# Design review: a nanobody against IscA

The target was the Fe-S cluster assembly iron-binding protein IscA from Actinomycetes.

Target sequence: MLTIEPAAARAIVDLVASEGAAPEGGLRVQALAGSSPEQPMVTVSVSPSATEIDTVFVDEDTAARVFVDQATADVVDGRTLSLEEREPPRFAVR

Starting nanobody, numbered sequentially along the chain: QVQLQESGGGLVQAGGSLRLSCAASGSIKHILAMGWYRQAPGKQRELVAAIAQFLPDPYANSVKGRFTISRDNAANTVYLQMNSLKPEDTAVYYCNVQKKPYGGKPEDYWGQGTQVTVSS

Predicted structure:
């Protein structure tokens, strides 16, 4: 389970809208090569939709969506997606 | 297809410096991350440093303060400035580009590698 902090959830909604991917789009979190649960290293990008095999995390307050594949789900399990900077948004997995 | 051209490796004395370059060409739209990995004999490939959209630049703990990743304004060349080199930094260094696909998950592209050897 990946926790989405409120500030990150709001930034996701704004970023998805600014890239024209609302309302079904979300932030794709993808494990970099060499990532592990012990050292989670990811990239993020806006995707217009989840794939059929994605795990989708949804923030109940904002409806912000985060899409991960199975390998990434294992890497980020028990972690928190947070916002380090607001403009431009910079995320982190803690 | 993405083509990666690495340069800047070589032999250097401990305490010395090298600067690696990696230029990406070909189908270079939608690059999510560019960076450097390294692999020493008998070890797994590890991330050294990367530049990614919307994220702080990650560095391996063993290189923080000594290595700096940067990117050319043309957006398709990444550099690794390696200072205060140690024998433990000896490895083949690989450029990596992660690209957003037209469907499915991001794709990794790898360079052929450039040898860095740090003598004591």
């Amino acid at each position: 389970m990946l926790t989405i902090e409120p500030a990150a959830a709001r930034a996701i909604v704004d970023l998805v809208a600014s890239e024209g991917a609302a309302p079904e789009g979300g932030l794709r979190v993808q494990a970099l090569a060499g990532s592990s649960p012990e050292q989670p290293m990811v990239t993020v990008s806006v995707s217009p939709s989840a794939t059929e095999i994605d795990t989708v995390f949804v923030d109940e307050d904002t409806a912000a969506r985060v899409f991960v594949d199975q390998a990434t789900a294992d890497v980020v399990d028990g972690r928190t997606l947070s916002l380090e900077e607001r403009e431009p948004p910079r995320f982190a997995v803690r | 297809q993405v083509q990666l051209q690495e340069s800047g490796g070589g032999l250097v004395q401990a305490g010395g410096s090298l600067r690696l370059s990696c230029a990406a060409s070909g189908s270079i739209k939608h690059i999510l991350a560019m960076g450097w990995y390294r692999q020493a004999p008998g070890k797994q490939r590890e991330l050294v440093a990367a530049i990614a959209q919307f994220l702080p630049d990650p560095y391996a703990n063993s290189v923080k303060g000594r290595f700096t990743i940067s990117r050319d304004n043309a957006a398709n060349t990444v550099y690794l400035q390696m200072n205060s080199l140690k024998p433990e930094d000896t490895a083949v260094y690989y450029c990596n580009v992660q690209k957003k696909p037209y469907g499915g998950k991001p794709e990794d592209y790898w360079g052929q590698g450039t040898q860095v050897t740090v003598s004591s």

All structures and changes in binding were computed, not measured.

## The CDR2 and CDR3 loops

The first design paired Phe54Tyr with Asp57Leu in the binder's CDR2, and the predicted effect on binding was negligible. Adding a hydroxyl and removing a charge left the nanobody without a reliable placement on the target, so no contacts could be compared. The starting sequence remained the template, the best design so far on which new mutations were made.

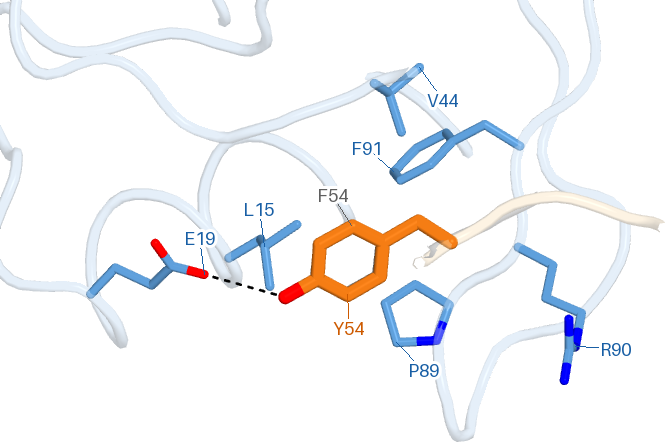
Phe54Tyr, with the old side chain in gray, the new one in orange, and target residues including Leu15, Val44 and Phe91 in blue. In every panel, a dashed line is a polar contact in that particular model; the text follows the consensus of the predictions, so the two can differ.

When Phe54Ile and the CDR3 mutation Lys100Leu were put into the binder, predicted affinity fell. Both introduced aliphatic side chains, but neither this design nor the template docked convincingly, leaving the decline unexplained. The pair was dropped.

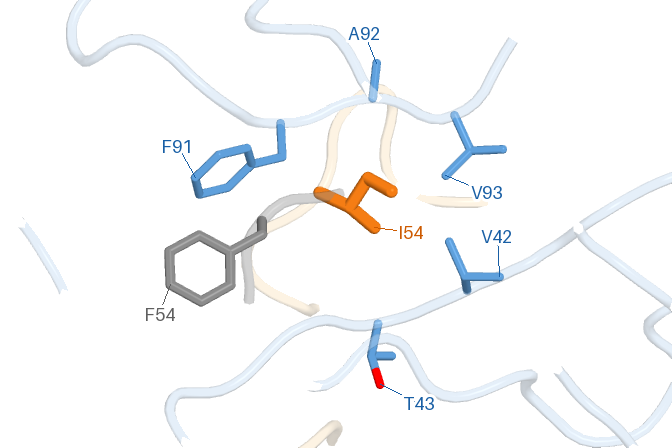
Phe54Ile near target Val42, Phe91 and Ala92, with the old binder overlaid on the new pose.

Once Gly103Asp and Pro106Arg were made in CDR3, the modelled interaction was strengthened, and this design became the template. A credible pose emerged in which Arg106 lay against target Gln30 and hydrogen-bonded to the backbone of target Ala31, while Asp103 grazed target Thr51. Arginine offers reach and hydrogen-bond donors that proline lacks, although the gain could not be assigned to either mutation alone.

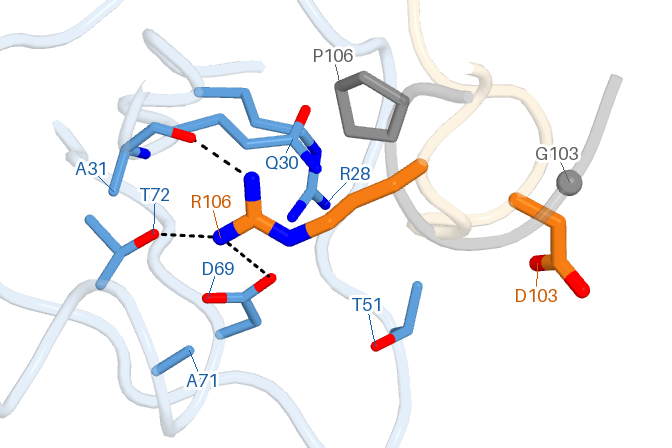
Pro106Arg and Gly103Asp with target residues including Gln30, Ala31 and Thr51.

According to the prediction, the design with Phe54Arg and Pro58Ala bound far better than the template, and both mutations were carried forward. Arg54 kept the phenylalanine's packing against target Leu15 and Val44 and its backbone hydrogen bond with target Phe91, but traded packing on target Pro89 for Phe91. Ala58 rested on target Met41, as proline had. A flexible arginine stem may have fitted better than a ring, or losing the proline may have relaxed the loop.

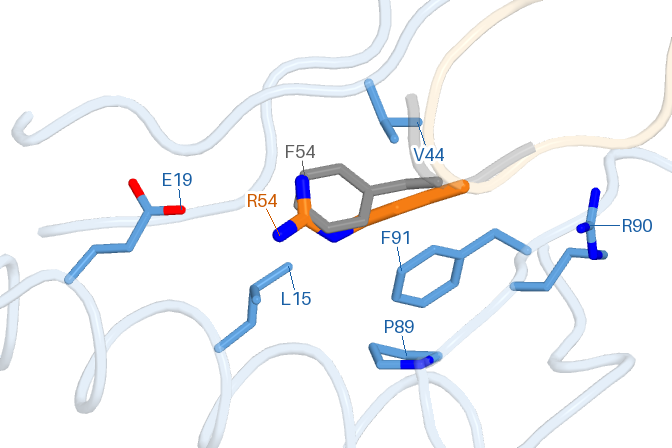
Phe54Arg among target Leu15, Val44, Pro89 and Phe91.

## CDR3 positions 98 and 103

For the Gln98Gly design, the computed strength of binding persisted. The binder's glutamine had only brushed target Gln30, Leu32 and Thr43, and glycine made no lasting contact, which suggested that those light touches contributed little. The template was unchanged.

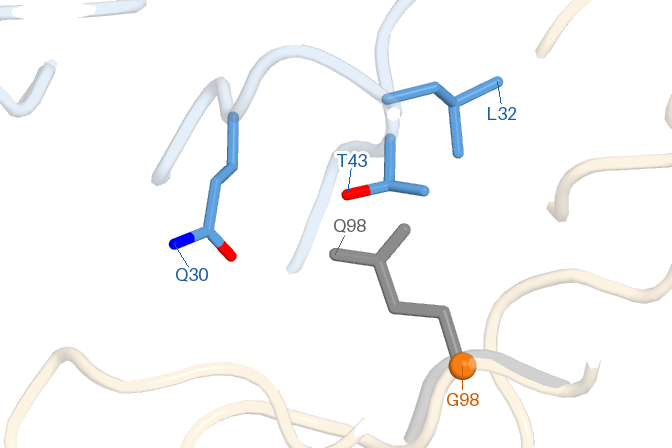
Gln98Gly beside target Gln30, Leu32 and Thr43.

Following Asp103Ser, predicted binding was essentially unaltered. Serine skimmed target Thr51 just as aspartate had, so a negative charge seemed unnecessary at this edge of the interface. The template kept Asp103.

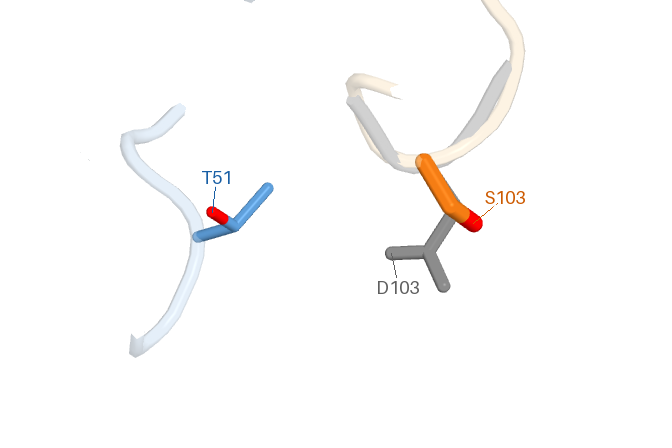
Asp103Ser beside target Thr51.

## CDR2 and the target strands around Val44 and Phe91

The predicted effect of Leu55Phe with Arg106Asn was strongly unfavorable, and neither was kept. Binder Leu55 had packed against target Val42, Thr43, Val44 and Phe91, with a hydrogen bond from its backbone to target Arg90. Phenylalanine retained Val42 and Phe91 but shifted toward target Ala92 and Val93, losing that bond. In CDR3, the shorter Asn106 gave up arginine's bond to target Ala31 and its packing on target Leu32, only just reaching target Gln30 and Asp69. Either set of losses could have caused the drop.

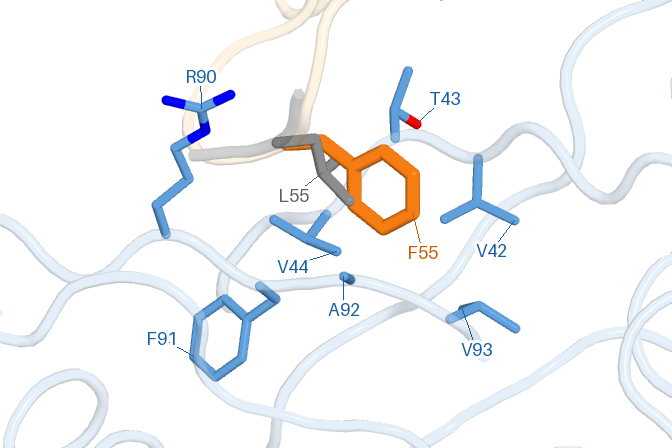
Leu55Phe with target Val42 to Val44 and Arg90 to Val93.

With Ala52Val and Arg54Gly in the binder, predicted affinity fell, and the template stood. Val52 packed on target Thr43, which alanine had scarcely reached. Gly54 preserved the backbone bond to target Phe91 but had no side chain to cover target Leu15, Val44 and Phe91. Nearby, binder Leu55 lost its packing on target Val42, and binder Pro56 moved from target Ala92 to Arg90.

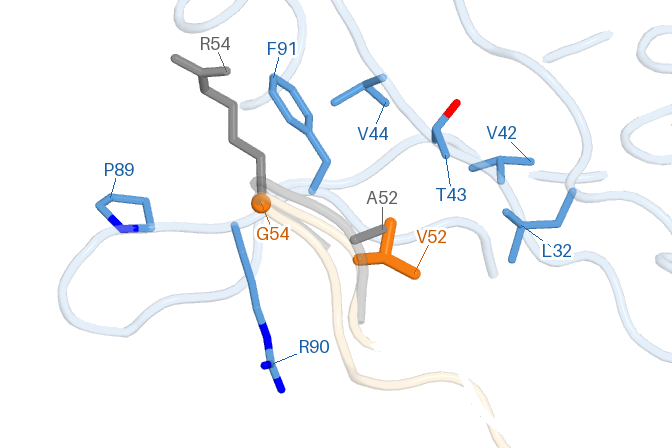
Arg54Gly and Ala52Val with target residues including Thr43, Val44 and Phe91.

Once Arg54Gly was made alone, the modelled interaction was severely undermined. The backbone bond again survived while the side-chain packing vanished, and a new salt bridge between binder Arg106 and target Asp69 did not make up for it. This isolated the value of Arg54, which stayed, though glycine may also have loosened the loop. The milder loss in the preceding design suggested that Val52 had partly compensated.

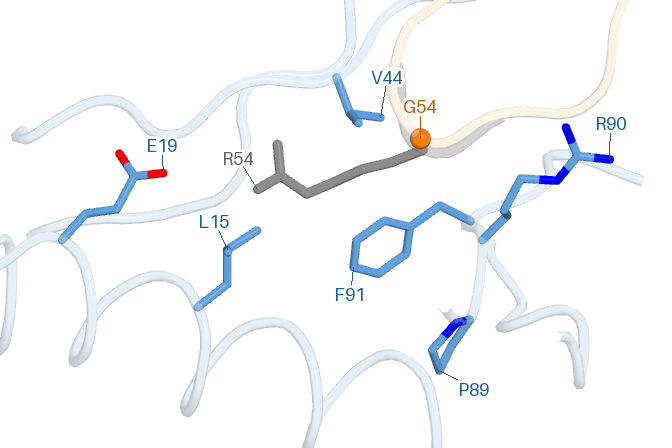
Arg54Gly among target Leu15, Val44 and Phe91.

The design combining Ala33Pro in CDR1 with Arg54Leu was predicted to bind far worse than the template and was discarded. Binder Ala33 had lightly touched target Leu32 and Thr43, and Arg54 had sat against the target's hydrophobic patch, but now the nanobody could not be placed reliably. Proline may have distorted CDR1, or branched leucine may have been a poor substitute for arginine's long stem.

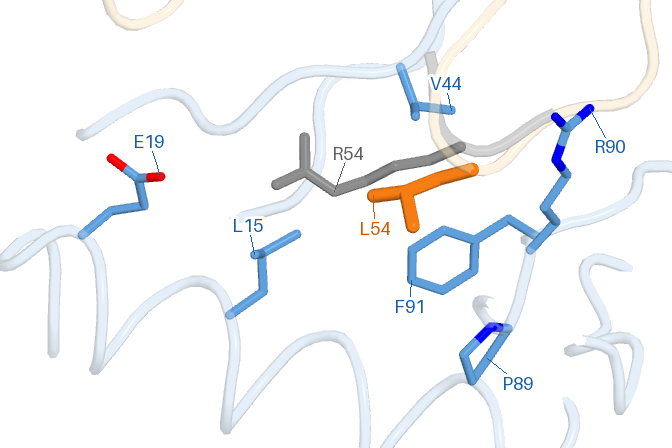
Arg54Leu with target residues including Leu15, Val44 and Phe91.

For the design with Pro56Gln and Asp103Thr, the computed strength of binding shrank, so neither was adopted. Proline's packing on target Ala92 gave way to glancing contacts with target Glu84, Arg86, Arg90 and Phe91, and Thr103 lost touch with target Thr51. Packing also disappeared between binder Arg54 and target Val44, and between binder Pro101 and target Arg28. Since position 103 had tolerated serine, the loss of a rigid proline in CDR2 seemed the likelier cause, though it was not isolated.

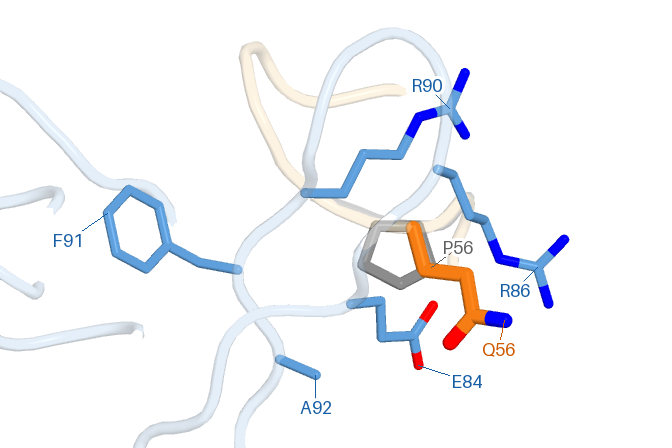
Pro56Gln near target Glu84, Arg86, Arg90 and Ala92.

## CDR3 and the target surface from Arg28 to Thr51

Following Gln98Leu, predicted binding was reduced, and the template kept glutamine. Leucine packed on target Thr43 in place of faint contacts with target Gln30, Leu32 and Thr43. Closer packing would ordinarily be expected to help, so the contacts did not explain this result.

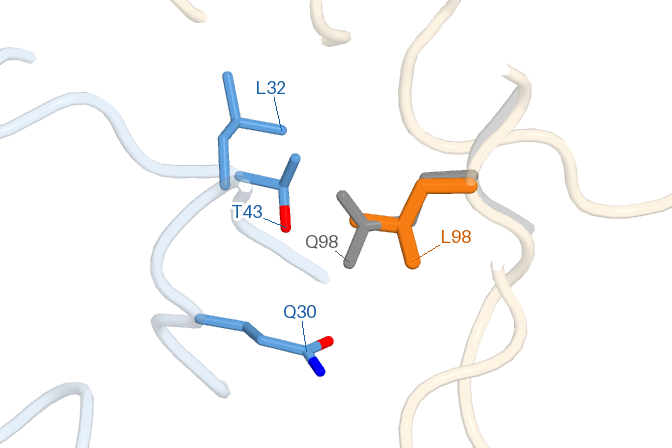
Gln98Leu beside target Gln30, Leu32 and Thr43.

The computed effect of Asp103Asn with Gly104Asn was neutral, leaving the template as it was. Asn103 made no stable contact, whereas Asn104 settled on target Thr51, where glycine had only skirted target Arg28, Gln30 and Thr51. Binder Pro101 lost its packing on target Arg28, so small gains and losses may have cancelled.

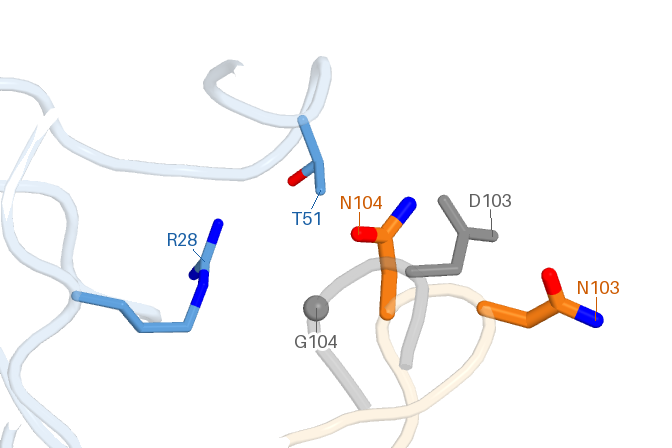
Gly104Asn and Asp103Asn with target Arg28 and Thr51.

When Gln98Val was put into the binder, predicted affinity rose, and this design became the template. Valine merely brushed target Leu32 and Thr43 and no longer reached target Gln30, so added contact was not the explanation. With glycine neutral and leucine unfavorable, one inference was that a compact, beta-branched residue supported the base of CDR3 without crowding it.

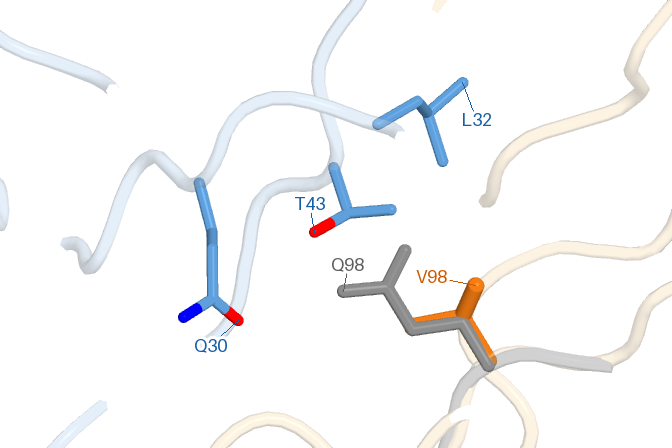
Gln98Val beside target Gln30, Leu32 and Thr43.

Once Lys29Ser in CDR1 and Pro101Leu in CDR3 were made, the modelled interaction was preserved at about the template's level. Binder position 29 had no persistent contact with either side chain. Leu101 lost proline's packing on target Arg28, and binder Arg106 came off target Leu32, suggesting that neither contact was essential. The mutations were not carried forward.

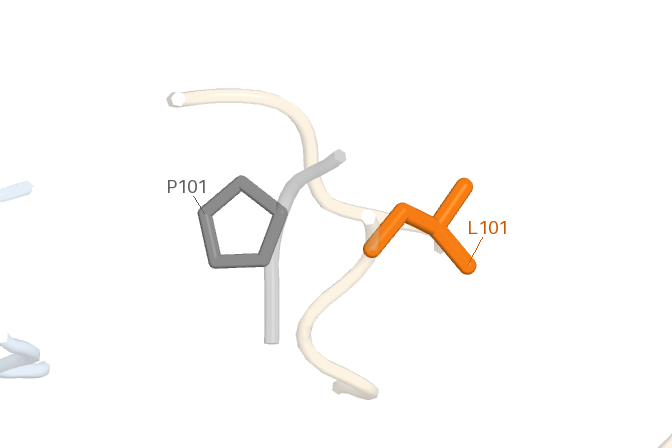
Pro101Leu with the old binder overlaid on the new pose and no target residue near enough to draw.

According to the prediction, the design with Lys100Leu and Arg106Pro bound about as well as the template, which was retained. Lys100 had formed a salt bridge with target Glu19, packed on target Ser45 and hydrogen-bonded to the backbone of target Val46, whereas leucine only grazed Ser45. Pro106 still lay on target Gln30 but lost target Leu32 and the bond to target Ala31. New packing may have offset these losses, as binder Pro56, Val98 and Lys105 met target Arg90, Thr43 and Arg28, respectively, although binder Pro101 left Arg28.

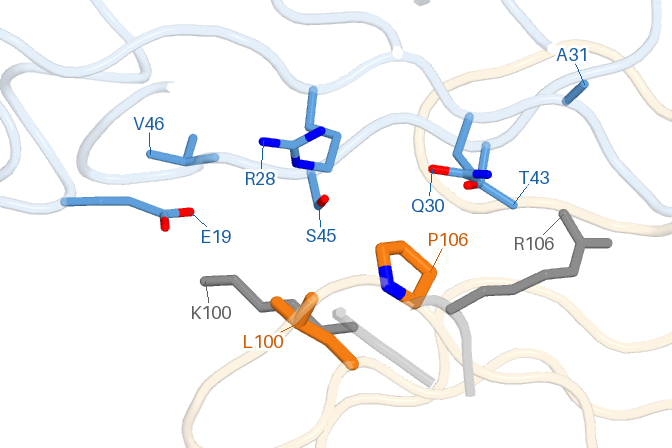
Arg106Pro and Lys100Leu with target residues including Glu19, Gln30, Ala31 and Ser45.

## CDR2 positions 54 to 59

For the design with Arg54Val and Pro56Trp, the predicted strength of binding shrank sharply, and both were rejected. Val54 lost arginine's packing on target Leu15 and Val44 and even the backbone bond to target Phe91. Trp56 leaned on target Arg90 instead of Ala92, while binder Leu55 lost its packing on target Val42, Thr43 and Val44. A short branched residue and a bulky ring on either side of Leu55 appeared to have unseated the segment together.

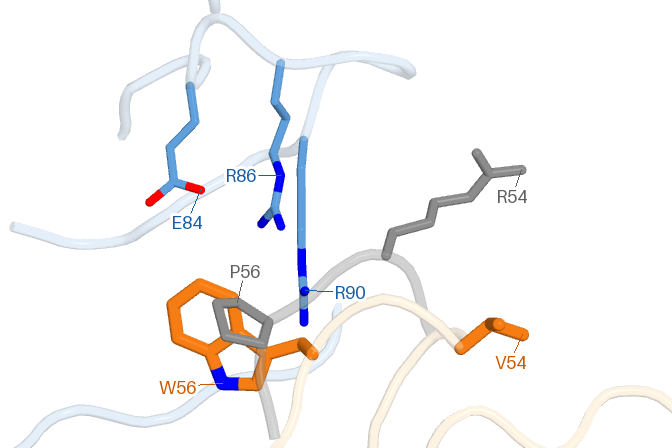
Arg54Val and Pro56Trp near target Glu84, Arg86 and Arg90, with the old binder overlaid on the new pose.

Following Leu55Tyr and Tyr59Val, predicted binding was reduced, and the template stood. Tyr55 kept target Val42 and Phe91 and gained target Ala92 and a hydrogen bond to the backbone of target Val93, but gave up target Thr43 and Val44. Binder position 59 stayed in faint contact with target Gln39, and binder Val98 gained packing on target Thr43. The shift resembled that of Phe55, suggesting that aromatic rings fitted this site less well than leucine, though neither was tested alone.

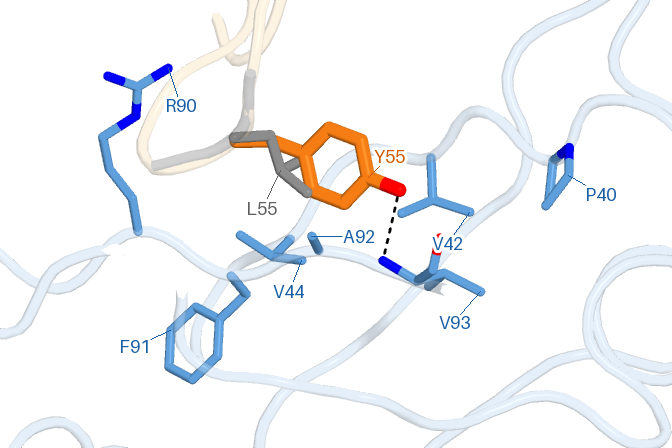
Leu55Tyr with target residues including Val42, Phe91, Ala92 and Val93.

## The whole interface

The best design carried Phe54Arg, Pro58Ala, Gln98Val, Gly103Asp and Pro106Arg. It had a confidently modelled interface and was predicted to bind far better than the starting nanobody.

Final sequence: QVQLQESGGGLVQAGGSLRLSCAASGSIKHILAMGWYRQAPGKQRELVAAIAQRLPDAYANSVKGRFTISRDNAANTVYLQMNSLKPEDTAVYYCNVVKKPYDGKREDYWGQGTQVTVSS

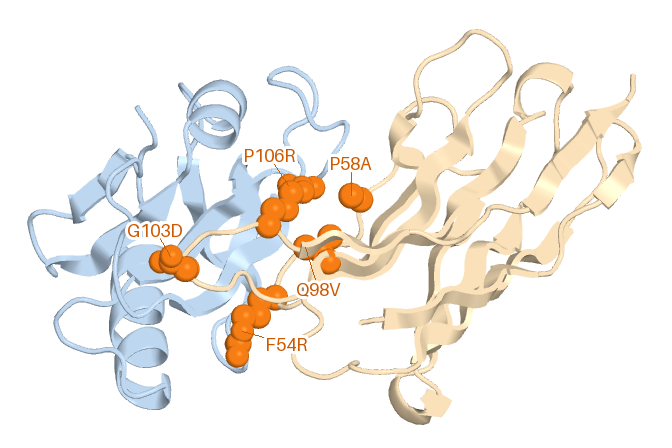
The final complex, with the target in pale blue, the binder in pale orange and the mutated side chains as orange spheres.

Above all, the predictions favored a CDR2 fitted to the target's hydrophobic surface. At binder position 54 they favored arginine, long and unbranched along its stem, lying on target Leu15 and Val44 with its backbone bonded to target Phe91. Beside it, aliphatic Leu55 spanned target Val42 to Val44 and Phe91, rigid Pro56 covered target Ala92, and small Ala58 met target Met41. Unmutated binder residues added support: Leu32 on target Thr43 and Ser45, Leu47 on target Met41, and Tyr37 and Trp110 on target Ala33.

In CDR3, the predictions favored compact valine at position 98. The long, basic Lys100 and Arg106 reached target Glu19 and exposed target backbone, but could be replaced together without a clear penalty, and binder positions 101, 103 and 104 also tolerated change. The choices to avoid were glycine at 54 and leucine at 98 and, on the weaker evidence of paired mutations, branched aliphatic residues at 54, aromatic rings at 55 and replacement of Pro56.